Varying an antibody Fv against an archaeal TRASH domain protein

The starting design was an antibody Fv of 226 residues, modelled with its loops lying across a helical face and neighbouring strand of the target, a TRASH domain-containing protein from Archaea.

Target sequence: MRSITISWLGWREVDSLRVPEKGCALCEATWGDYWEDVEGQRMFFCCDICAVEFKNMIREIKDQTGWNIIDEIKMTGDYRGRDCIALRNSEKYHFFIRFGSRGQIEAFMAKIG

Starting design: VH: QVQLVQSGAEVKKPGASVKVSCKASGYTFTLIHLHWVRQAPGQGLEWMGYINLQIGRTKYNEKFKGKATMTSDTSASTAYMELSSLRSDDTAVYYCARGLTLFSPMDYWGQGTTVTVSS VL: DIVMTQSPSTLSASVGDRVTITCKASQSIHYKLAWYQQKPGKAPKLLISDADTLQSGVPSRFSGSGSGTEFTLTISSLQPDDFATYFCQQSFSGPSTFGQGTKLEIK

In silico complex, binder last:
Amino acid sequence: MRSITISWLGWREVDSLRVPEKGCALCEATWGDYWEDVEGQRMFFCCDICAVEFKNMIREIKDQTGWNIIDEIKMTGDYRGRDCIALRNSEKYHFFIRFGSRGQIEAFMAKIG
Amino acid sequence: QVQLVQSGAEVKKPGASVKVSCKASGYTFTLIHLHWVRQAPGQGLEWMGYINLQIGRTKYNEKFKGKATMTSDTSASTAYMELSSLRSDDTAVYYCARGLTLFSPMDYWGQGTTVTVSS
Amino acid sequence: DIVMTQSPSTLSASVGDRVTITCKASQSIHYKLAWYQQKPGKAPKLLISDADTLQSGVPSRFSGSGSGTEFTLTISSLQPDDFATYFCQQSFSGPSTFGQGTKLEIK
């Protein structure tokens, strides 16, 4: 299973002219050229749909936790099913997420315990 | 599956308040977001806001801030919406409805509660 | 707020007709559009999510299409049970908003 960490700790300038080695933040595709500011950081997506659904995931996490800021999201698996941990300071929020073939959120489930 | 059962019809005078309830049953462990939707007589549907039933977080359509107050009793699997300072244009059917996430459509609806405000 | 505009407001049709209802968004909502059916005195019933995904138990004569700003609901062969009011809804951004409704009447 692949593991991805997305971090908003320590802002960094990104070269928008290069596709990141890790690819699209949502689906990991290395094609496309869509860039979006997410939580104050420039992020790469293969298309606008992936950017929209990624931002929807962010808003759902904030709603579930009450956090105004997310420091990191750690994801294990792939777009068909990811076990995830969102981090804010010392707090952790565990959730499962699955995306459909168009990048839409098909499942979102808090992991209690 | 989830069932949403709302409190009965209410008739109120202008200036009064009303509290509508929405009780969930069935697979309630998946019921996180409960939305309130208004439908004035002969009119369309209007989203009023939601409450997160697990933590009590609310978000209101700006139009209804100060008019509506959404609360919940998690131990009873019940959400409430209180309308204050009622006016005749608050006459409507009020629905509670559930979506999987904030950005999901509403797949379960209560039967509606008719609130009539008249002198 | 994203304004959802349906057309027509009222549609008269006969059993067996093919009918099309259109929903237009004031800005792109990608595929984040739902269709609902509402009969008098009843709550809305979700028919289609994400522009084209038919809900469980909804007859296959219902279909949806579109993306961006323009969406359609199609009933391929109208049945007596289909006479109702239909609403679209966006859940992409801001306060979720509904179209004003299309009343489908028997001719």

Every structure and outcome described here came from computation, and none was measured. Numbering is sequential along each chain. Antibody residues are marked VH or VL, and unmarked residues belong to the target.

VL covered one end of the site. VL His30 and VL Phe92 rested on target Val52, while VL Tyr31 lay against Ile49, Glu53, Arg102 and Gln104. Salt bridges joined VL Lys32 to Glu53 and VL Asp52 to Arg102. The third VH loop occupied the middle, touching both helix and strand. At the other end, VH His33, VH Tyr50 and VH Asn52 hydrogen-bonded to Asp63. Each candidate was made from, and compared with, the best design so far, called the parent sequence.

The first candidate had threonine in place of VH Ile55, arginine in place of VH Phe103, glycine in place of VL Tyr31 and tyrosine in place of VL Lys32. Predicted affinity was lower, and the parent sequence was kept. No reliable pose emerged, so only the old contacts offered clues. VH Phe103 had rested on Asn56 and Arg59, where an arginine might meet repulsion, and a neutral tyrosine could not preserve the salt bridge to Glu53.

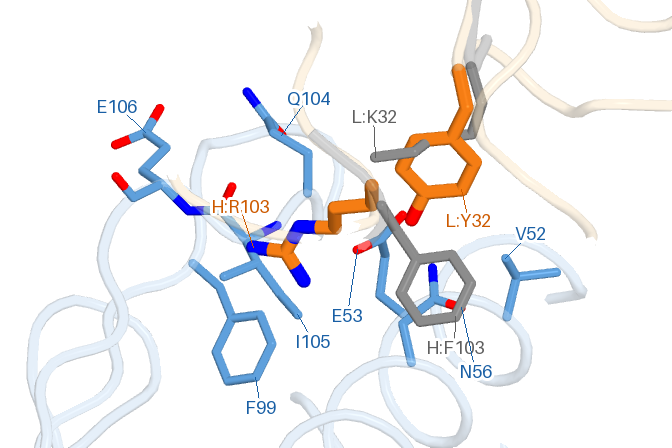
Arginine in place of VH Phe103 and tyrosine in place of VL Lys32, overlaid on the parent pose, with old side chains gray, new ones orange and target residues, including Val52, Glu53 and Asn56, blue. In every panel, a dashed line is a polar contact in that particular model; the text follows the consensus of the predictions, so the two can differ.

The next carried isoleucine in place of VH Arg57, arginine in place of VH Phe103, phenylalanine in place of VL Tyr31 and tyrosine in place of VL Phe92. Computed binding went down sharply, and the candidate was set aside. The model could not place it with confidence. In the parent sequence, VH Arg57 had hydrogen-bonded to the backbone of Asp63 and Gly66, and VL Tyr31 to Glu53. Isoleucine and phenylalanine side chains cannot make such bonds, which may have contributed.

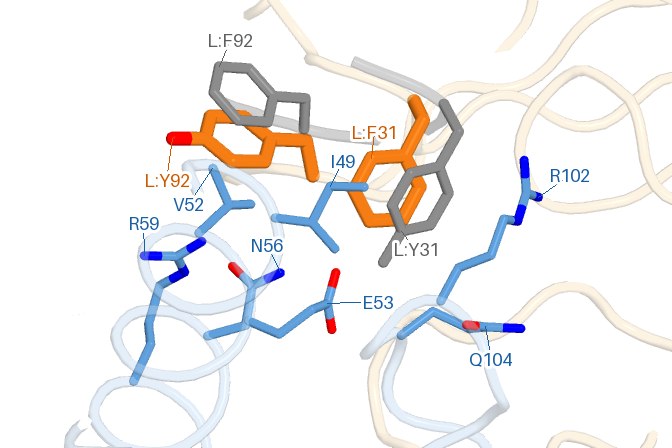
Phenylalanine in place of VL Tyr31 and tyrosine in place of VL Phe92, with target Ile49, Val52, Glu53 and Arg59.

Histidine in place of VH Thr101 was then paired with leucine in place of VL Tyr31. This candidate was far less likely to bind, by the model, and was dropped. Its position on the target was uncertain. The small VH Thr101 had fitted against Glu60 of the helix and Phe108 of the strand, where a ring might be crowded, though its effect could not be separated from that of the VL mutation.

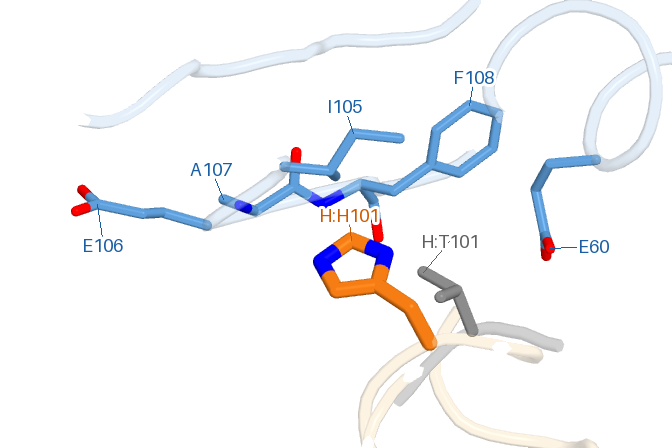
Histidine in place of VH Thr101, overlaid on the parent pose near target Glu60, Ile105 and Phe108.

Another candidate combined threonine in place of VH Leu31, isoleucine in place of VH Leu34, asparagine in place of VH Ile55 and serine in place of VL Tyr31. Predicted affinity was higher, and it became the parent sequence. VH Thr31 met Gln64, whereas the leucine had made no lasting contact. VH Asn55 hydrogen-bonded to the backbone of Asp63, a residue the isoleucine had only grazed; an amide is well suited to the exposed backbone near a helix end. VH position 34 stayed out of the interface.

VL Ser31 gave up the tyrosine's broad contacts and merely brushed Ile49, so the ring was dispensable in this combination. Elsewhere, VH Phe29 settled against Met109, and VL Asp50 came near the like charge of Glu53. The new VH contacts plausibly outweighed any losses, but no mutation was tested alone.

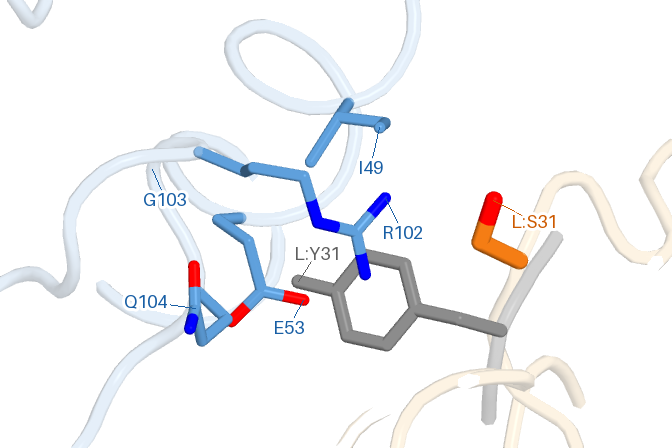
Serine in place of VL Tyr31, with target Ile49, Glu53, Arg102 and Gln104.

Next came lysine in place of VH Tyr50, lysine in place of VH Thr101 and asparagine in place of VH Leu102. Computed binding fell steeply, leaving the parent sequence unchanged. The old residues had hydrogen-bonded to Asp63, leaned on Glu60 and Phe108, and offered a backbone hydrogen bond to Glu60, respectively. Lysines might seem suited to these acidic partners, yet no dependable complex was predicted. Their length, or the cost of burying charge, may have outweighed the attraction.

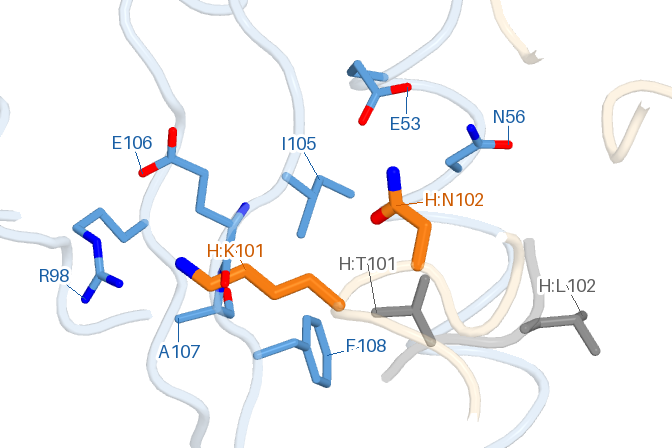
Lysine in place of VH Thr101 and asparagine in place of VH Leu102, overlaid on the parent pose with target Glu53, Asn56, Ile105 and Phe108.

With arginine in place of VH Phe103 and phenylalanine in place of VL Lys32, predicted affinity was much lower, and neither mutation was kept. The model found no convincing arrangement. VL Lys32 had suited its surroundings by lying against Val52 while pairing with Glu53. The candidate thus removed a positive charge beside an acid and added one near Arg59, and either change could have been costly.

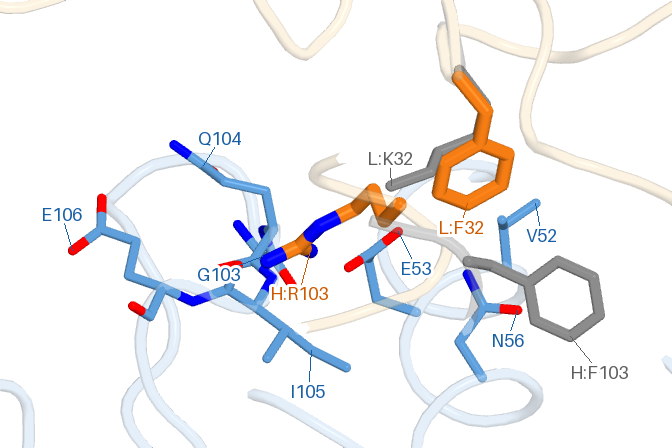
Arginine in place of VH Phe103 and phenylalanine in place of VL Lys32, overlaid on the parent pose with target Val52, Glu53 and Asn56.

A candidate with glutamine in place of VH Asn52, serine in place of VL Asp50 and tyrosine in place of VL Phe92 was less likely to bind, by the model, and was not carried forward. VH Gln52 kept a hydrogen bond to Asp63 and also reached its backbone and Gln64. VL Tyr92 made the same contacts as the phenylalanine. VL Ser50 removed the like charge near Glu53, but lost a backbone hydrogen bond with Arg102 and only skimmed Gln104. These contacts did not clearly explain the decline.

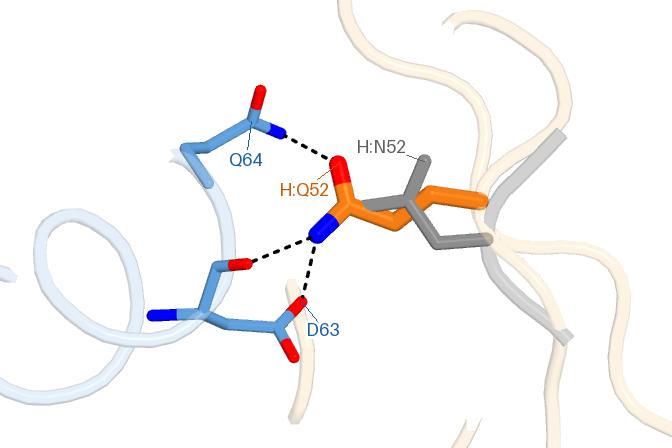
Glutamine in place of VH Asn52, with target Asp63 and Gln64.

The following candidate had isoleucine in place of VH Phe29, glutamine in place of VH His33, tyrosine in place of VH Leu102 and threonine in place of VL Asp50. Computed binding went down a long way, and the parent sequence stood. VH His33 and the backbone of VH Leu102 had both hydrogen-bonded to Glu60, so the fit there may have been disturbed. Without a trustworthy pose, changes around Met109 or Arg102 were also possible causes.

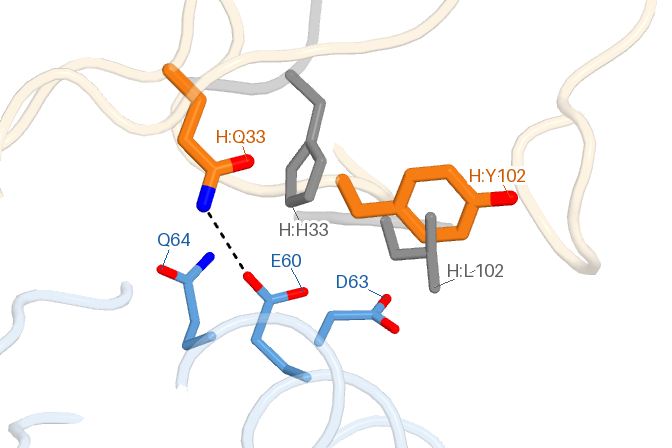
Tyrosine in place of VH Leu102 and glutamine in place of VH His33, with target Glu60, Asp63 and Gln64.

Asparagine in place of VH Gln54 was tried with tryptophan in place of VH Phe103 and tyrosine in place of VL Phe92. Computed binding went up, and all three entered the parent sequence. The shorter VH Asn54 lay against Gln64 and hydrogen-bonded to it, where the glutamine had lacked a consistent partner. VH Thr31 gained packing and a backbone-to-backbone hydrogen bond with Phe108, and VH Thr101 reached Ile105. VH Trp103 stayed on Asn56 and VL Tyr92 on Val52, but both positions lost contact with Arg59. The gain therefore seemed more likely to arise around Gln64 and the strand than from the new rings.

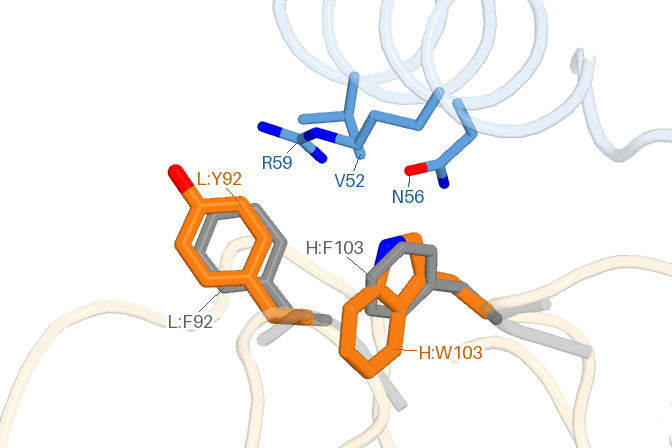
Tryptophan in place of VH Phe103 and tyrosine in place of VL Phe92, with target Val52, Asn56 and Arg59.

Isoleucine in place of VH Phe29, together with lysine in place of VH Thr31, gave far lower predicted affinity, and the pair was discarded. The Fv shifted on the target. VH Ile29 lost the ring's light contact with the strand, and VH Lys31 rested on Ala110, giving up Gln64 and the backbone bond to Phe108. The hydrogen bonds from VH His33 to Glu60 and VH Asn54 to Gln64 also disappeared, suggesting that this part of the first VH loop helped position its neighbours.

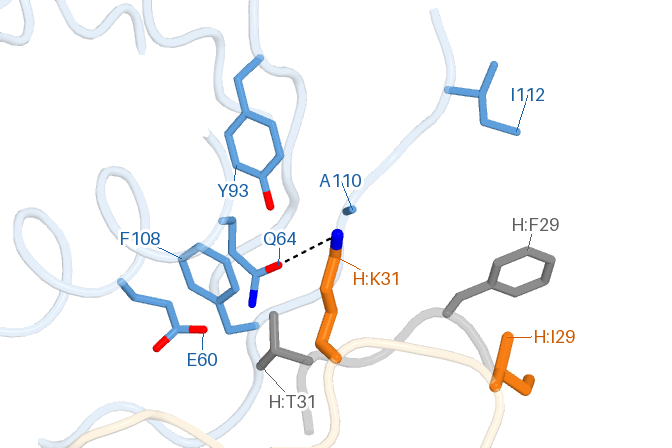
Lysine in place of VH Thr31 and isoleucine in place of VH Phe29, with target Gln64, Phe108, Ala110 and Ile112.

Tyrosine in place of both VH His33 and VL Lys32 made the Fv much less likely to bind, by the model, so the parent sequence remained. No pose was well supported. The histidine had been hydrogen-bonding to Glu60 and Asp63, and the lysine pairing with Glu53, so the mutations probably disrupted recognition of acids at both ends of the site.

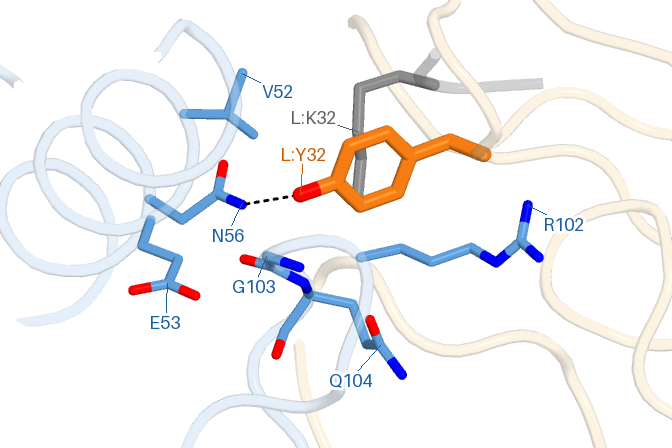
Tyrosine in place of VL Lys32, with target Val52, Glu53 and Asn56.

Tyrosine in place of VH His33 was also combined with glutamate in place of VH Leu100. Predicted affinity was far lower, and the candidate was rejected. Its placement was unresolved, but VH Leu100 had lain along Ile105, Glu106 and Ala107. A carboxylate would be expected to sit poorly among nonpolar side chains and another acid, whatever the tyrosine contributed.

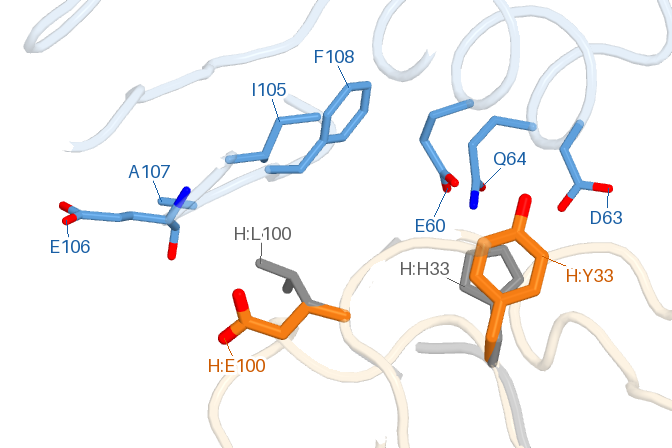
Glutamate in place of VH Leu100 and tyrosine in place of VH His33, overlaid on the parent pose with target Glu60, Asp63, Glu106 and Ala107.

The next candidate had serine in place of VH Tyr50 and phenylalanine in place of VH Trp103. It was more likely to bind, by the model, and became the parent sequence. The restored VH Phe103 touched Arg59 again as well as Asn56. VH Ser50 had no persistent target contact, and the hydrogen bonds to Asp63 from VH Tyr50 and VH His33 were lost. In exchange, VH Phe29 gained packing against Ile112, VH His33 against Glu60 and VH Leu102 against Arg59. A closer fit may have repaid the lost bonds, although the two mutations' shares were unknown.

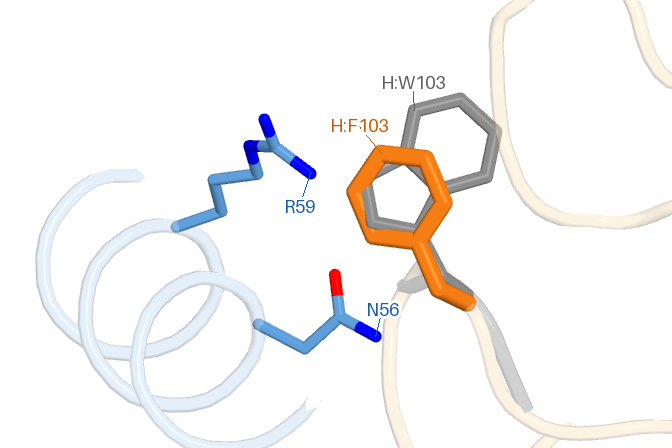
Phenylalanine in place of VH Trp103, with target Asn56 and Arg59.

On this background, tyrosine was again put in place of both VH His33 and VL Lys32. Computed binding dropped heavily, and the mutations were left behind. The model gave no secure orientation for the Fv. The histidine and lysine had each combined close packing with a polar bond, to Glu60 and Glu53 respectively, and the two bulky neutral rings apparently could not reproduce that arrangement.

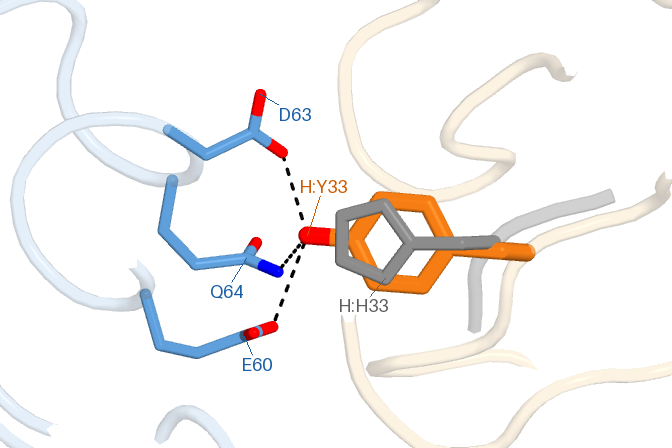
Tyrosine in place of VH His33, with target Glu60, Asp63 and Gln64.

A further candidate carried tyrosine in place of VH His33, threonine in place of VH Asn55, serine in place of VH Thr101 and arginine in place of VH Phe103. Its predicted affinity was much lower, and the parent sequence was retained. Here VH Tyr33 hydrogen-bonded to Glu60 and Asp63, so tyrosine could be accommodated at that position. However, VH Thr55 touched Gln64 without the asparagine's bonds to the target backbone, VH Ser101 lost Phe108, and VH Arg103 brought its charge close to Arg59. VH Phe29 also lost Ile112 and its backbone bond to Ala110, and VH Thr31 parted from Glu60. Repulsion and weaker strand contacts were both plausible causes.

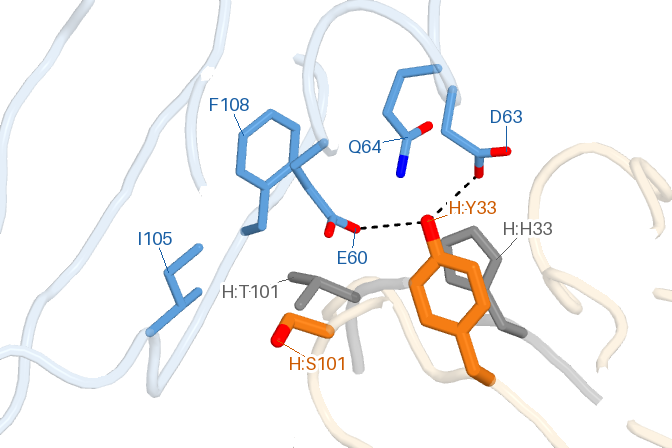
Tyrosine in place of VH His33 and serine in place of VH Thr101, with target Glu60, Asp63, Ile105 and Phe108.

The best design overall was thus the parent sequence that introduced VH Ser50 and restored VH Phe103. It differed from the start by VH Thr31, VH Ile34, VH Ser50, VH Asn54, VH Asn55, VL Ser31 and VL Tyr92. Its predicted affinity was far higher than the starting design's, and its interface was modelled with confidence.

Final design: VH: QVQLVQSGAEVKKPGASVKVSCKASGYTFTTIHIHWVRQAPGQGLEWMGSINLNNGRTKYNEKFKGKATMTSDTSASTAYMELSSLRSDDTAVYYCARGLTLFSPMDYWGQGTTVTVSS VL: DIVMTQSPSTLSASVGDRVTITCKASQSIHSKLAWYQQKPGKAPKLLISDADTLQSGVPSRFSGSGSGTEFTLTISSLQPDDFATYFCQQSYSGPSTFGQGTKLEIK

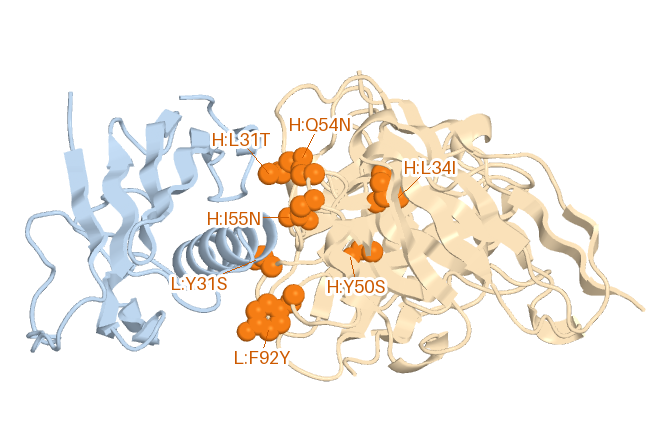
The whole final complex, with the target pale blue, the Fv pale orange and side chains that differ from the start as orange spheres.

The predictions favored compact polar side chains around target Glu60, Asp63 and Gln64, supplied by VH Thr31, VH His33 and asparagines at VH 52, 54 and 55, with VH Arg57 and VH Lys59 also engaging Asp63. Along the strand, they favored backbone hydrogen bonds from VH Phe29 and VH Thr31, beside a nonpolar VH Leu100 and a small, branched VH Thr101. The middle of the helix took VH Leu102 and an uncharged ring, VH Phe103, against Arg59. In VL, the favored pattern set rings at positions 30 and 92 on Val52 and matched opposite charges, VL Lys32 with Glu53 and VL Asp52 with Arg102. Serine sufficed at VH 50 and VL 31.

The predictions disfavored candidates with arginine at VH 103, an aromatic residue at VL 32, tyrosine at VH 33, glutamate at VH 100, isoleucine at VH 29, or lysine at VH 31 or 101. Because mutations always came in groups, each of these cautions was an inference, best supported for the first three, which recurred in several different combinations.